Substitutions in a minibinder for the nucleoid-associated protein HKN46_06690

A methionine, ringed by binder side chains, stands out in the site on the bacterial nucleoid-associated protein HKN46_06690. The binder is a 67-residue minibinder with two helices. Every structure and outcome here comes from comparing computer predictions, and nothing has been measured.

Target: MGMRPQDMQRLMQQAQQMQAQLQSAQAELATQEFTGSAGGGVVTATVLGSGKVVSVSIDPSVIDPEDPEMLGDLVTAAVNAAIDNASSAAESQMGGLTDGLDLGGLLG

Starting design: SDDDEEIEFTEEDYRIIREQQEANAKIIEDYRRKHGGSVLAFYVIIELRMLAIKNTLSTILILAKKN

Folding the sequences together gives this model.
């Protein structure tokens, strides 16, 4: 069984499409926003799938000069929750991506 | 090869291509099992998949050229 120029062209086109799909998934996640909260919503963080922290929103009720460690803990928890949500989205997207060339025509 | 337009793969050639894809898939799956569940791991796995595609194409081209 032989491989024709059309078969090679098909595999090259398939590879280009798969790589574009992978690059698109990577780029889409990197610019997607994810939120996380701590303390029942008193601290909310927004991050991008790239890992960049976009914003942190803090309810003034948790700003206490006598206990700065608690605010730091809440911010950390909110940011980590947002990152966890980004991680869940990444895992979900991974399940929708193909991971190998279709060699069916070559096996034929 | 008996024809400028057609390249014949032997059973051994198909075995080599298939084993390459299986080996690549195993490497990626092992990485995902050990490191998955993070955004960083997602980006690494994407790069590994892109590399695996290129590696398999290179193997096919090498085998096609020898025939």
């Amino acid at each position: 069984m032989g491989m024709r120029p059309q078969d090679m062209q098909r595999l090259m086109q398939q590879a280009q499409q798969m790589q574009a799909q992978l690059q698109s998934a990577q780029a889409e996640l990197a610019t997607q926003e994810f939120t996380g909260s701590a303390g029942g919503g008193v601290v909310t963080a927004t991050v991008l799938g790239s890992g960049k922290v976009v914003s942190v929103s803090i309810d003034p009720s948790v700003i206490d000069p006598e206990d700065p460690e608690m605010l730091g803990d809440l911010v950390t928890a909110a940011v980590n929750a947002a990152i966890d949500n980004a991680s869940s989205a990444a895992e979900s997207q991974m399940g929708g991506l193909t991971d190998g060339l279709d060699l069916g025509g070559l096996l034929g | 090869s008996d024809d400028d337009e057609e390249i014949e793969f032997t059973e051994e050639d198909y075995r080599i291509i298939r084993e390459q894809q299986e080996a690549n898939a195993k490497i990626i799956e092992d990485y995902r099992r050990k490191h998955g569940g993070s955004v960083l791991a997602f980006y690494v796995i994407i790069e590994l998949r892109m590399l695996a595609i290129k590696n398999t194409l290179s193997t096919i081209l090498i085998l096609a050229k020898k025939n």

That methionine is the target's Met94. Each candidate is built on the best design so far and compared with it, and all substitutions are in the binder.

Candidate 1. Binder Gln21 hydrogen-bonds to the target's Leu101 backbone and touches Leu103, while binder Ile46 packs on the target's Leu22 and Gln26. What do Q21Y and I46L do together?

Result: Computed binding drops sharply, and the starting design stays. The model cannot place the binder with confidence. A bulky ring at 21 or shifted branching at 46 may spoil the fit, but the two cannot be separated.

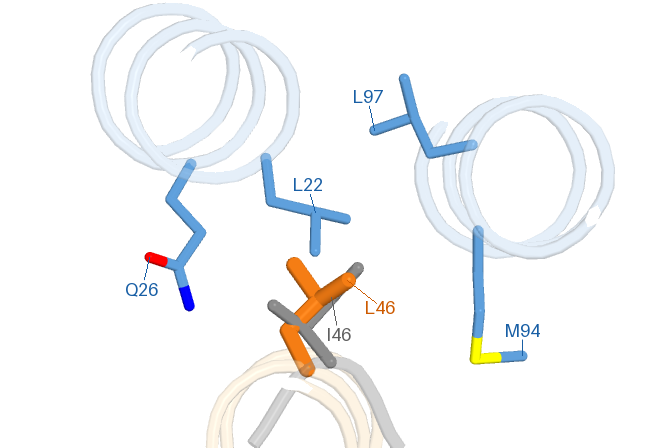
I46L near target Leu22, Gln26, Met94 and Leu97, with the old side chain gray, the new one orange and target residues blue. Dashes in these pictures mark polar contacts in a single prediction; the description keeps to bonds found in a majority of the models.

Candidate 2. Binder Phe9 rests on the target's Met3, and binder Arg49 lies against the target's Leu22, Met94 and Asp99. How does F9M with R49M fare?

Result: The pair is predicted to improve binding, and both substitutions are carried forward. Binder Met9 keeps target Met3, and Met49 keeps only target Leu22. Binder Phe42 gains target Gln93, while contacts with target Pro5 and Leu101 disappear. An uncharged chain may suit the greasy surface around Leu22 better than arginine, though either substitution could be responsible.

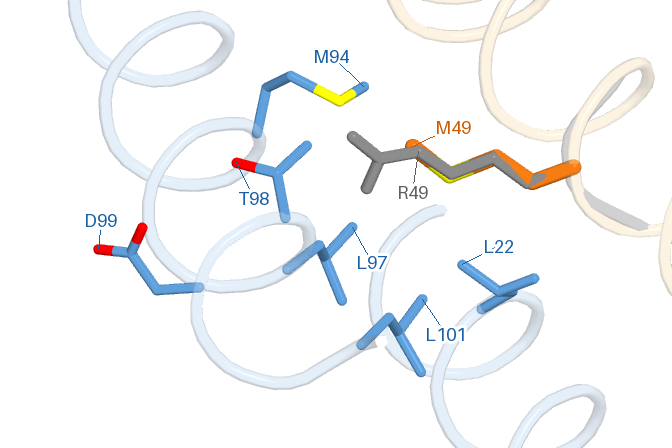
R49M near target Leu22, Met94 and Asp99.

Candidate 3. Binder Tyr14 now only grazes the target's first three residues. Binder Arg32 forms a salt bridge with the target's Glu91 and touches Met94. What follows from Y14A and R32F?

Result: The candidate scores far below the best design so far. Ala14 has no lasting contact, and Phe32 keeps target Met94 but cannot pair with Glu91. Binder Gly37 also loses its backbone hydrogen bond to Glu91. The broken salt bridge is a plausible cause, though it is not tested alone.

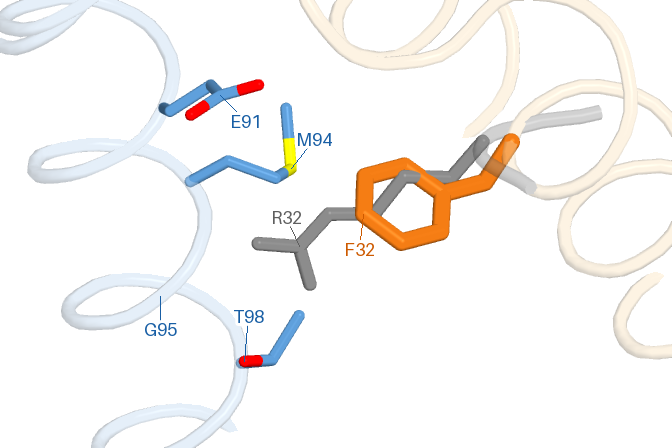
R32F near target Glu91 and Met94.

Candidate 4. Binder Phe42 sits among the target's Ala25, Leu29, Ala90, Gln93 and Met94, with binder Ile46 nearby on target Leu22, Gln26 and Met94. What happens with F42N and I46V?

Result: By the model, this candidate is much less likely to bind, and no reliable arrangement emerges. Both side chains shrink and one turns polar, which probably leaves a largely hydrophobic patch poorly filled.

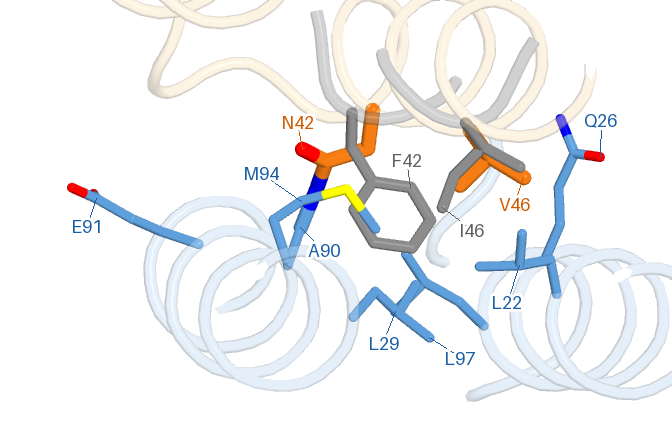
F42N and I46V near target Leu22, Leu29, Ala90 and Met94.

Candidate 5. Binder Glu8 brushes the target's Gly2, and Ile46 still covers target Leu22, Gln26 and Met94. What is the effect of E8L with I46E?

Result: The pair is predicted to impair binding severely, leaving the binder's position uncertain. Burying a carboxylate against leucine and methionine is usually costly, so I46E is the likelier culprit.

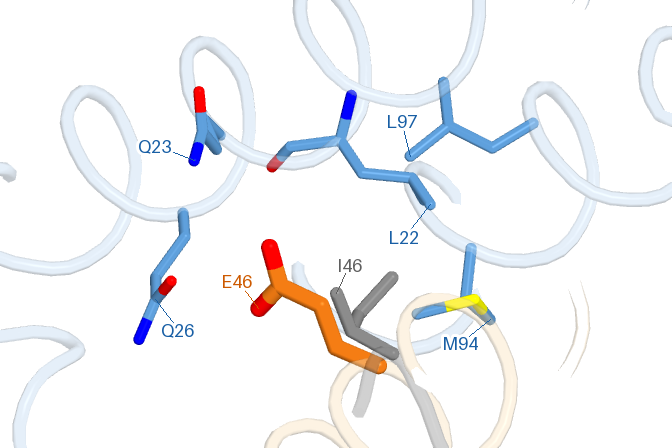
I46E near target Leu22, Gln26 and Met94.

Candidate 6. Binder Glu47 hydrogen-bonds to the target's Gln26, and binder Met49 packs on target Leu22. How do E47A and M49E compare?

Result: They are far inferior by the score, with no dependable model of the complex. Alanine cannot make the side-chain hydrogen bond, and glutamate brings a negative charge to a greasy surface. Either could contribute.

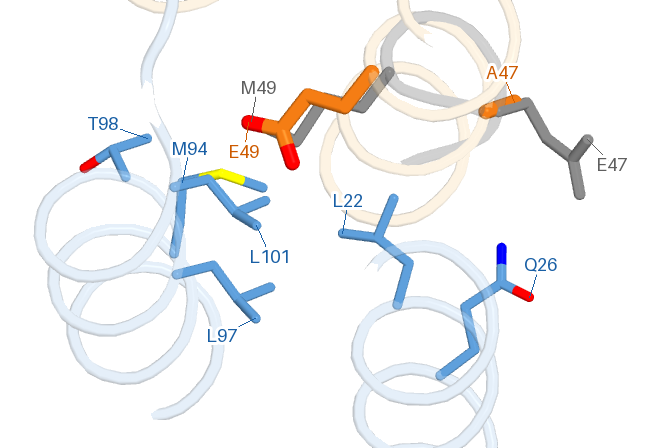
M49E and E47A, laid onto the earlier design's pose, near target Leu22, Gln26 and Met94.

Candidate 7. Binder Tyr14 skims the target's Met1 to Met3, and binder Ala64 only just reaches target Met8. What comes of Y14N and A64R?

Result: Computed binding is essentially unchanged, and neither is kept. Asn14 makes no lasting contact, while Arg64 packs on target Met8 and binder Ile60 loses it. Unless the effects cancel, Tyr14 is dispensable, which points toward R32F as the trouble in candidate 3.

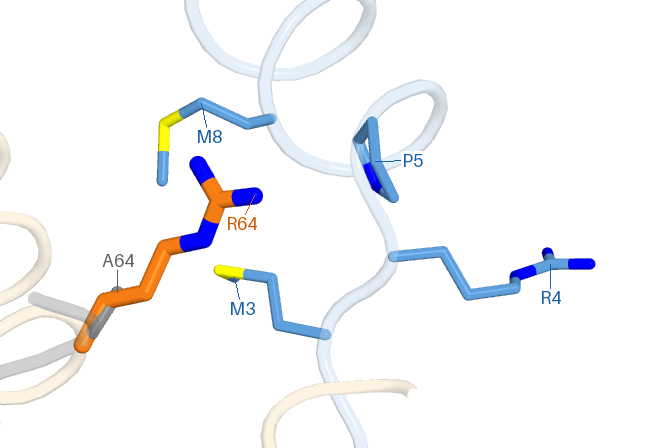
A64R near target Pro5 and Met8.

Candidate 8. Binder Glu47 has its hydrogen bond to target Gln26, and binder Met50 lies on the target's Leu22 and Gln23. What do E47L and M50T bring?

Result: Computed binding goes down. Leu47 has no steady partner, and Thr50 barely reaches target Gln19 and Leu22, although binder Arg32 gains a hydrogen bond to target Thr98. The lost bond to Gln26 and the shorter reach at 50 may both cost something.

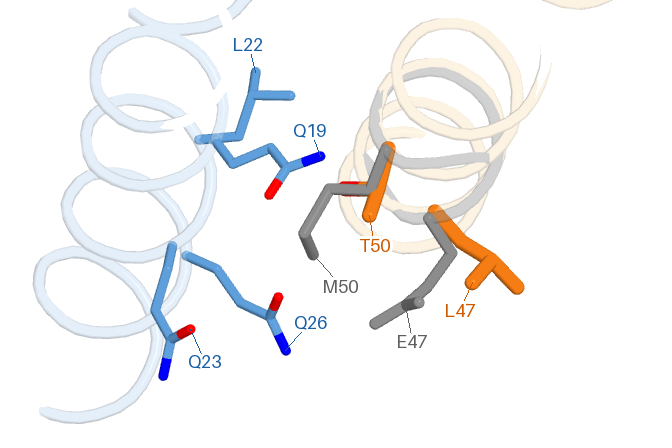
M50T and E47L near target Gln19, Leu22, Gln23 and Gln26.

Candidate 9. Binder Glu8 lightly touches target Gly2, and the backbone of binder Gly37 hydrogen-bonds to the target's Ser87 and Glu91. Where do E8T and G37Q leave the design?

Result: It scores level with the best design so far, which stays. Thr8 only skims the start of the target chain, and Gln37 packs on target Glu91 in place of the hydrogen bonds. These binder loop positions seem tolerant.

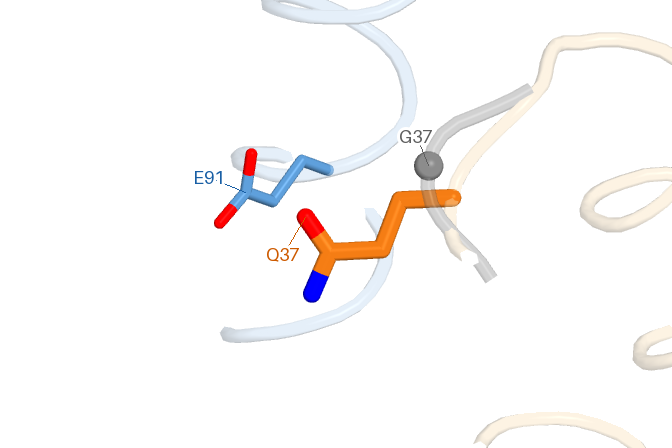
G37Q beside target Glu91.

Candidate 10. Binder Glu6 grazes target Met3, and Phe42 spans the target's Ala25, Leu29, Ala90, Gln93 and Met94. How does E6Y with F42L turn out?

Result: The candidate is predicted to impair binding greatly. Tyr6 gains target Gly2 and Arg4, while Leu42 keeps target Leu29, Ala90 and Met94 but loses Ala25 and Gln93. Together with candidate 4, this suggests that position 42 needs the breadth of the ring, although both candidates carry a second substitution.

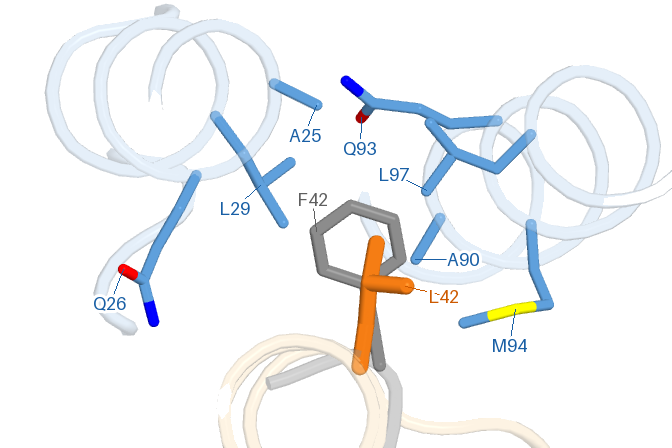
F42L near target Ala25, Leu29, Ala90, Gln93 and Met94.

Candidate 11. Binder Ala25 has no regular contact with the target, while Glu47 hydrogen-bonds to target Gln26. What do A25S and E47Y change?

Result: By the model, binding becomes less likely. Binder Ser25 brushes target Leu103, Tyr47 finds no stable partner, and binder Ile46 loses target Gln26. Each replacement of Glu47 has accompanied a decline, so its hydrogen bond probably helps, though no candidate isolates it.

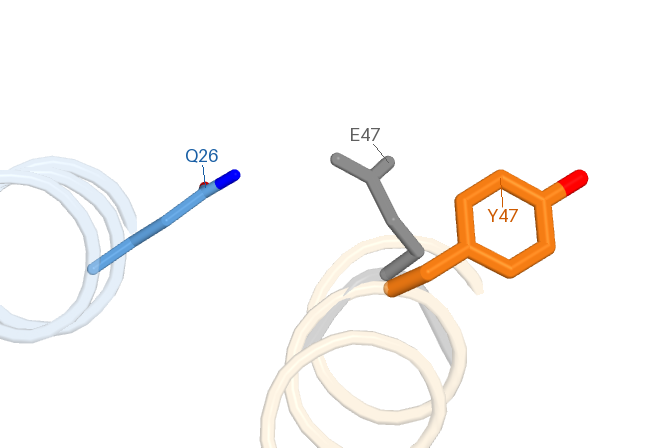
E47Y beside target Gln26.

Candidate 12. Binder Gln21, in the first helix, now packs on Gly104 in the target's tail. What does Q21K do alone?

Result: Computed binding goes up, and Q21K joins the best design so far. Lys21 hydrogen-bonds to the target's Gly105 backbone and packs on Gly105 and Gly108. Binder Met49 gains target Leu107 and Met50 gains a backbone hydrogen bond with target Gln19, while Arg32 loses target Met94. A long, flexible side chain ending in an amine may be well suited to the exposed backbone of this glycine-rich tail.

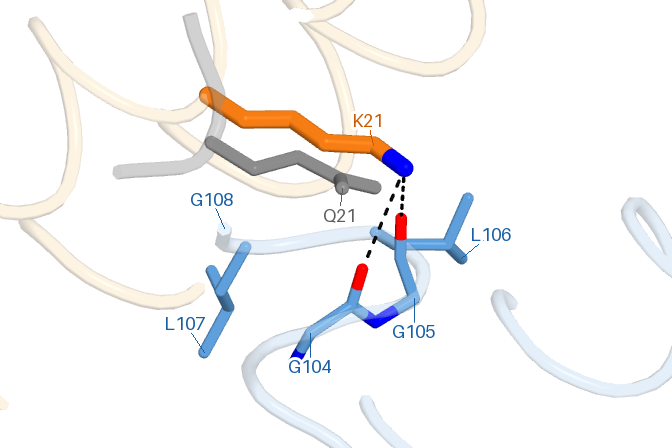
Q21K near target Gly104, Gly105 and Gly108.

Candidate 13. Binder Val39 packs on the target's Ala86. What happens when V39T swaps a methyl for a hydroxyl?

Result: Predicted binding holds steady, and valine stays. Thr39 touches target Leu29 as well as Ala86, while binder Met49 loses target Leu107. The position apparently accepts some polarity.

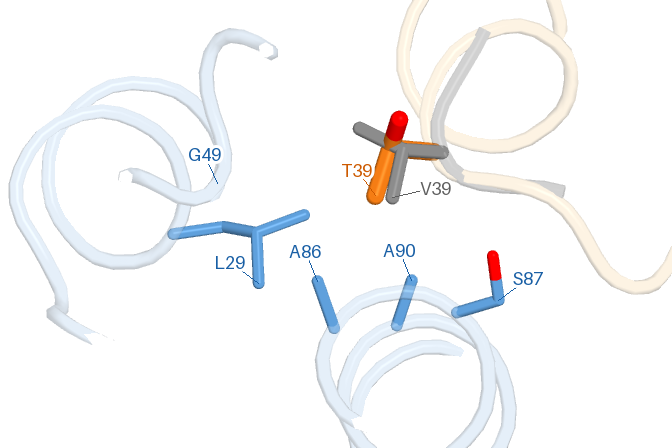
V39T near target Leu29 and Ala86.

Candidate 14. With Val39 still on target Ala86, what does the extra carbon of V39I do?

Result: The two designs score alike, so the substitution is set aside. Ile39 packs on the same target alanine, and the added bulk finds no new partner.

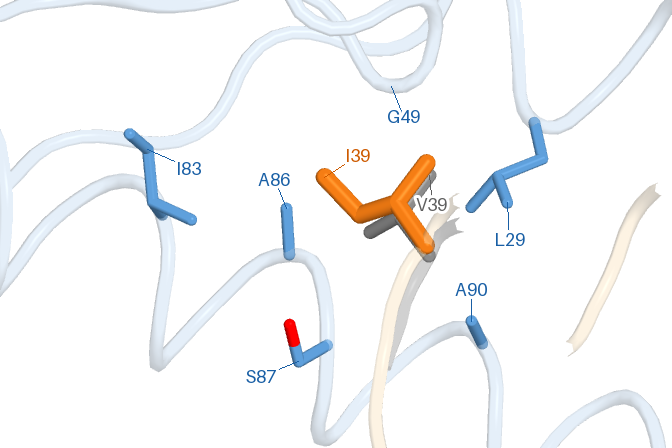
V39I near target Leu29, Ala86 and Ser87.

Candidate 15. How does V39M, longer and unbranched, compare with Val39 on target Ala86?

Result: It is neither superior nor inferior by the score, and is not kept. Met39 reaches target Gly49 as well as Ala86. Such indifference to size and shape suggests a position at the rim of the interface.

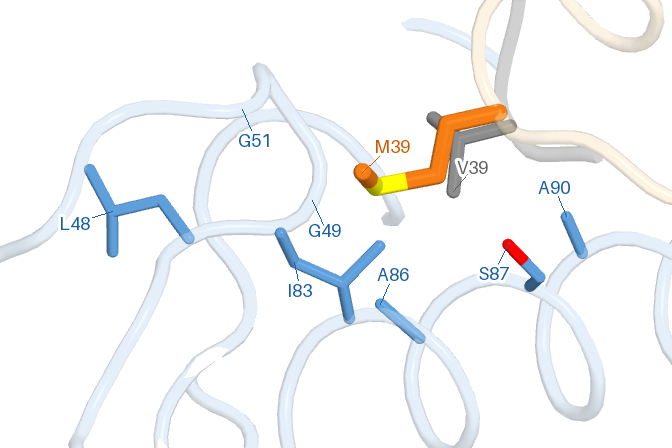
V39M near target Gly49 and Ala86.

Candidate 16. Binder Ile45 packs on the target's Met94, and binder Leu57 on target Met12. What results from I45L and L57W?

Result: Computed binding hardly moves, and the pair is left behind. Leu45 keeps target Met94, and Trp57 spreads over target Met8, Leu11 and Met12. Binder Ile60 loses target Met3 and Leu61 loses target Met8, so the large ring may simply trade one contact for another.

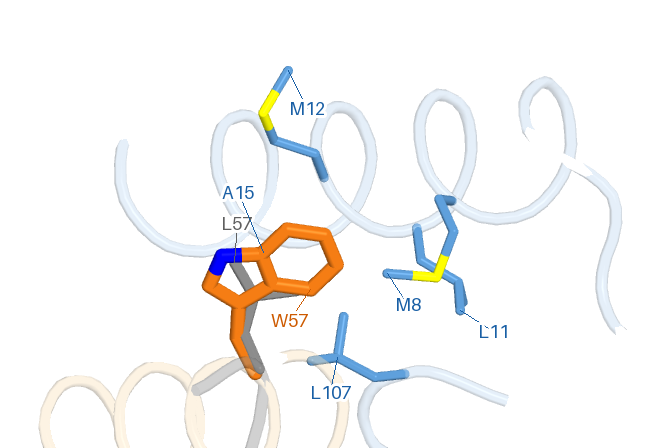
L57W near target Met8, Leu11 and Met12.

Candidate 17. Binder Met50 packs on the target's Gln19, Leu22 and Gln23, with a backbone hydrogen bond to Gln19. What is the effect of M50L?

Result: By the model, binding is about as likely as before, and methionine stays. Leu50 packs on the same target residues without the hydrogen bond. Hydrophobic reach seems to be what counts, which fits the sparse contact of threonine in candidate 8.

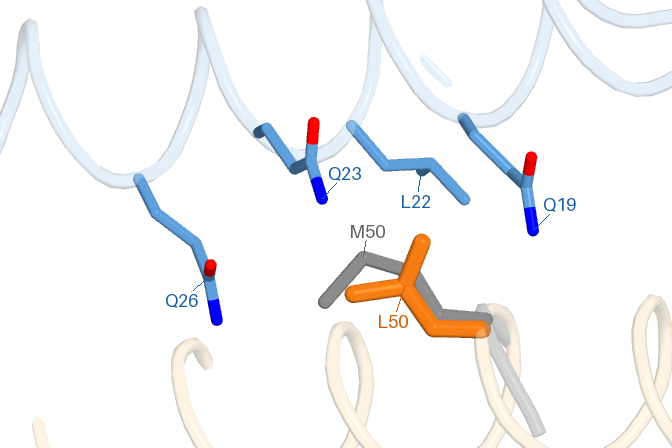
M50L near target Gln19, Leu22 and Gln23.

Candidate 18. Binder Tyr43 packs on the target's Gln26, Leu29 and Ala30 and hydrogen-bonds to the backbones of Ala30 and Gly49. How does Y43H fare?

Result: Predicted binding is much the same, and tyrosine stays. His43 keeps its packing on target Ala30 and its bond to Gly49, loses Leu29, and adds a backbone hydrogen bond with target Gln26. A smaller ring that can donate a hydrogen bond appears sufficient.

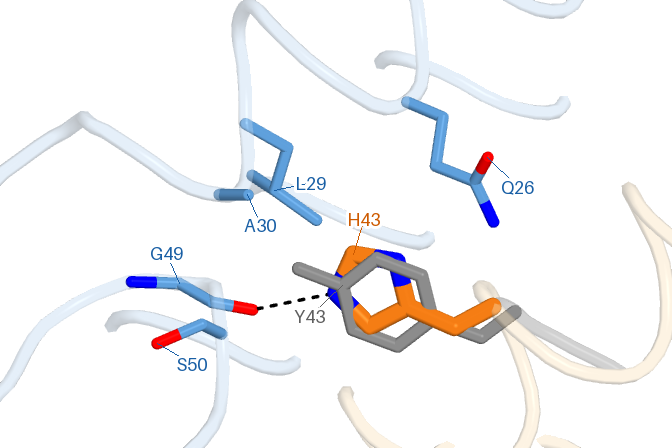
Y43H near target Gln26, Leu29, Ala30 and Gly49.

The best design overall is candidate 12, which carries F9M, R49M and Q21K. It scores far above the starting design, and its interface is predicted with confidence.

Final design: SDDDEEIEMTEEDYRIIREQKEANAKIIEDYRRKHGGSVLAFYVIIELMMLAIKNTLSTILILAKKN

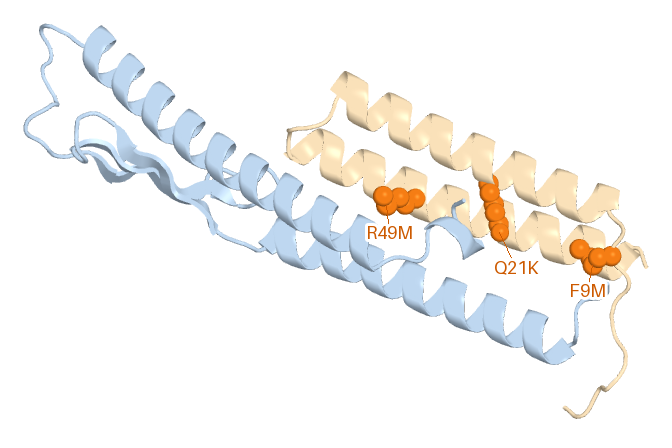
The whole final complex, with the target pale blue, the binder pale orange and side chains that differ from the start as orange spheres.

The predictions favor a hydrophobic face along the binder's second helix. At its core, Phe42 and Ile46 cover the target patch formed by Leu22, Leu29, Ala90 and Met94, with Met49 and a methionine or leucine at 50 alongside on Leu22. Binder Ile53, Leu57, Ile60 and Leu61 continue the face toward the target's Met18, Ala15, Met12 and Met8.

Around this core, the model favors Lys21 against the backbone of the target's tail and a hydrogen-bonding ring at 43. It probably also favors Glu47 facing target Gln26 and Arg32 near target Glu91. Binder positions 8, 37, 39, 45, 57 and 64 tolerate the alternatives seen in the neutral candidates, but extra bulk brings no predicted gain.

The predictions argue against shrinking Phe42, reshaping Ile46, placing an acid at 46 or 49, and giving up Glu47 or Arg32. These warnings all come from paired substitutions, so each position's share remains an inference.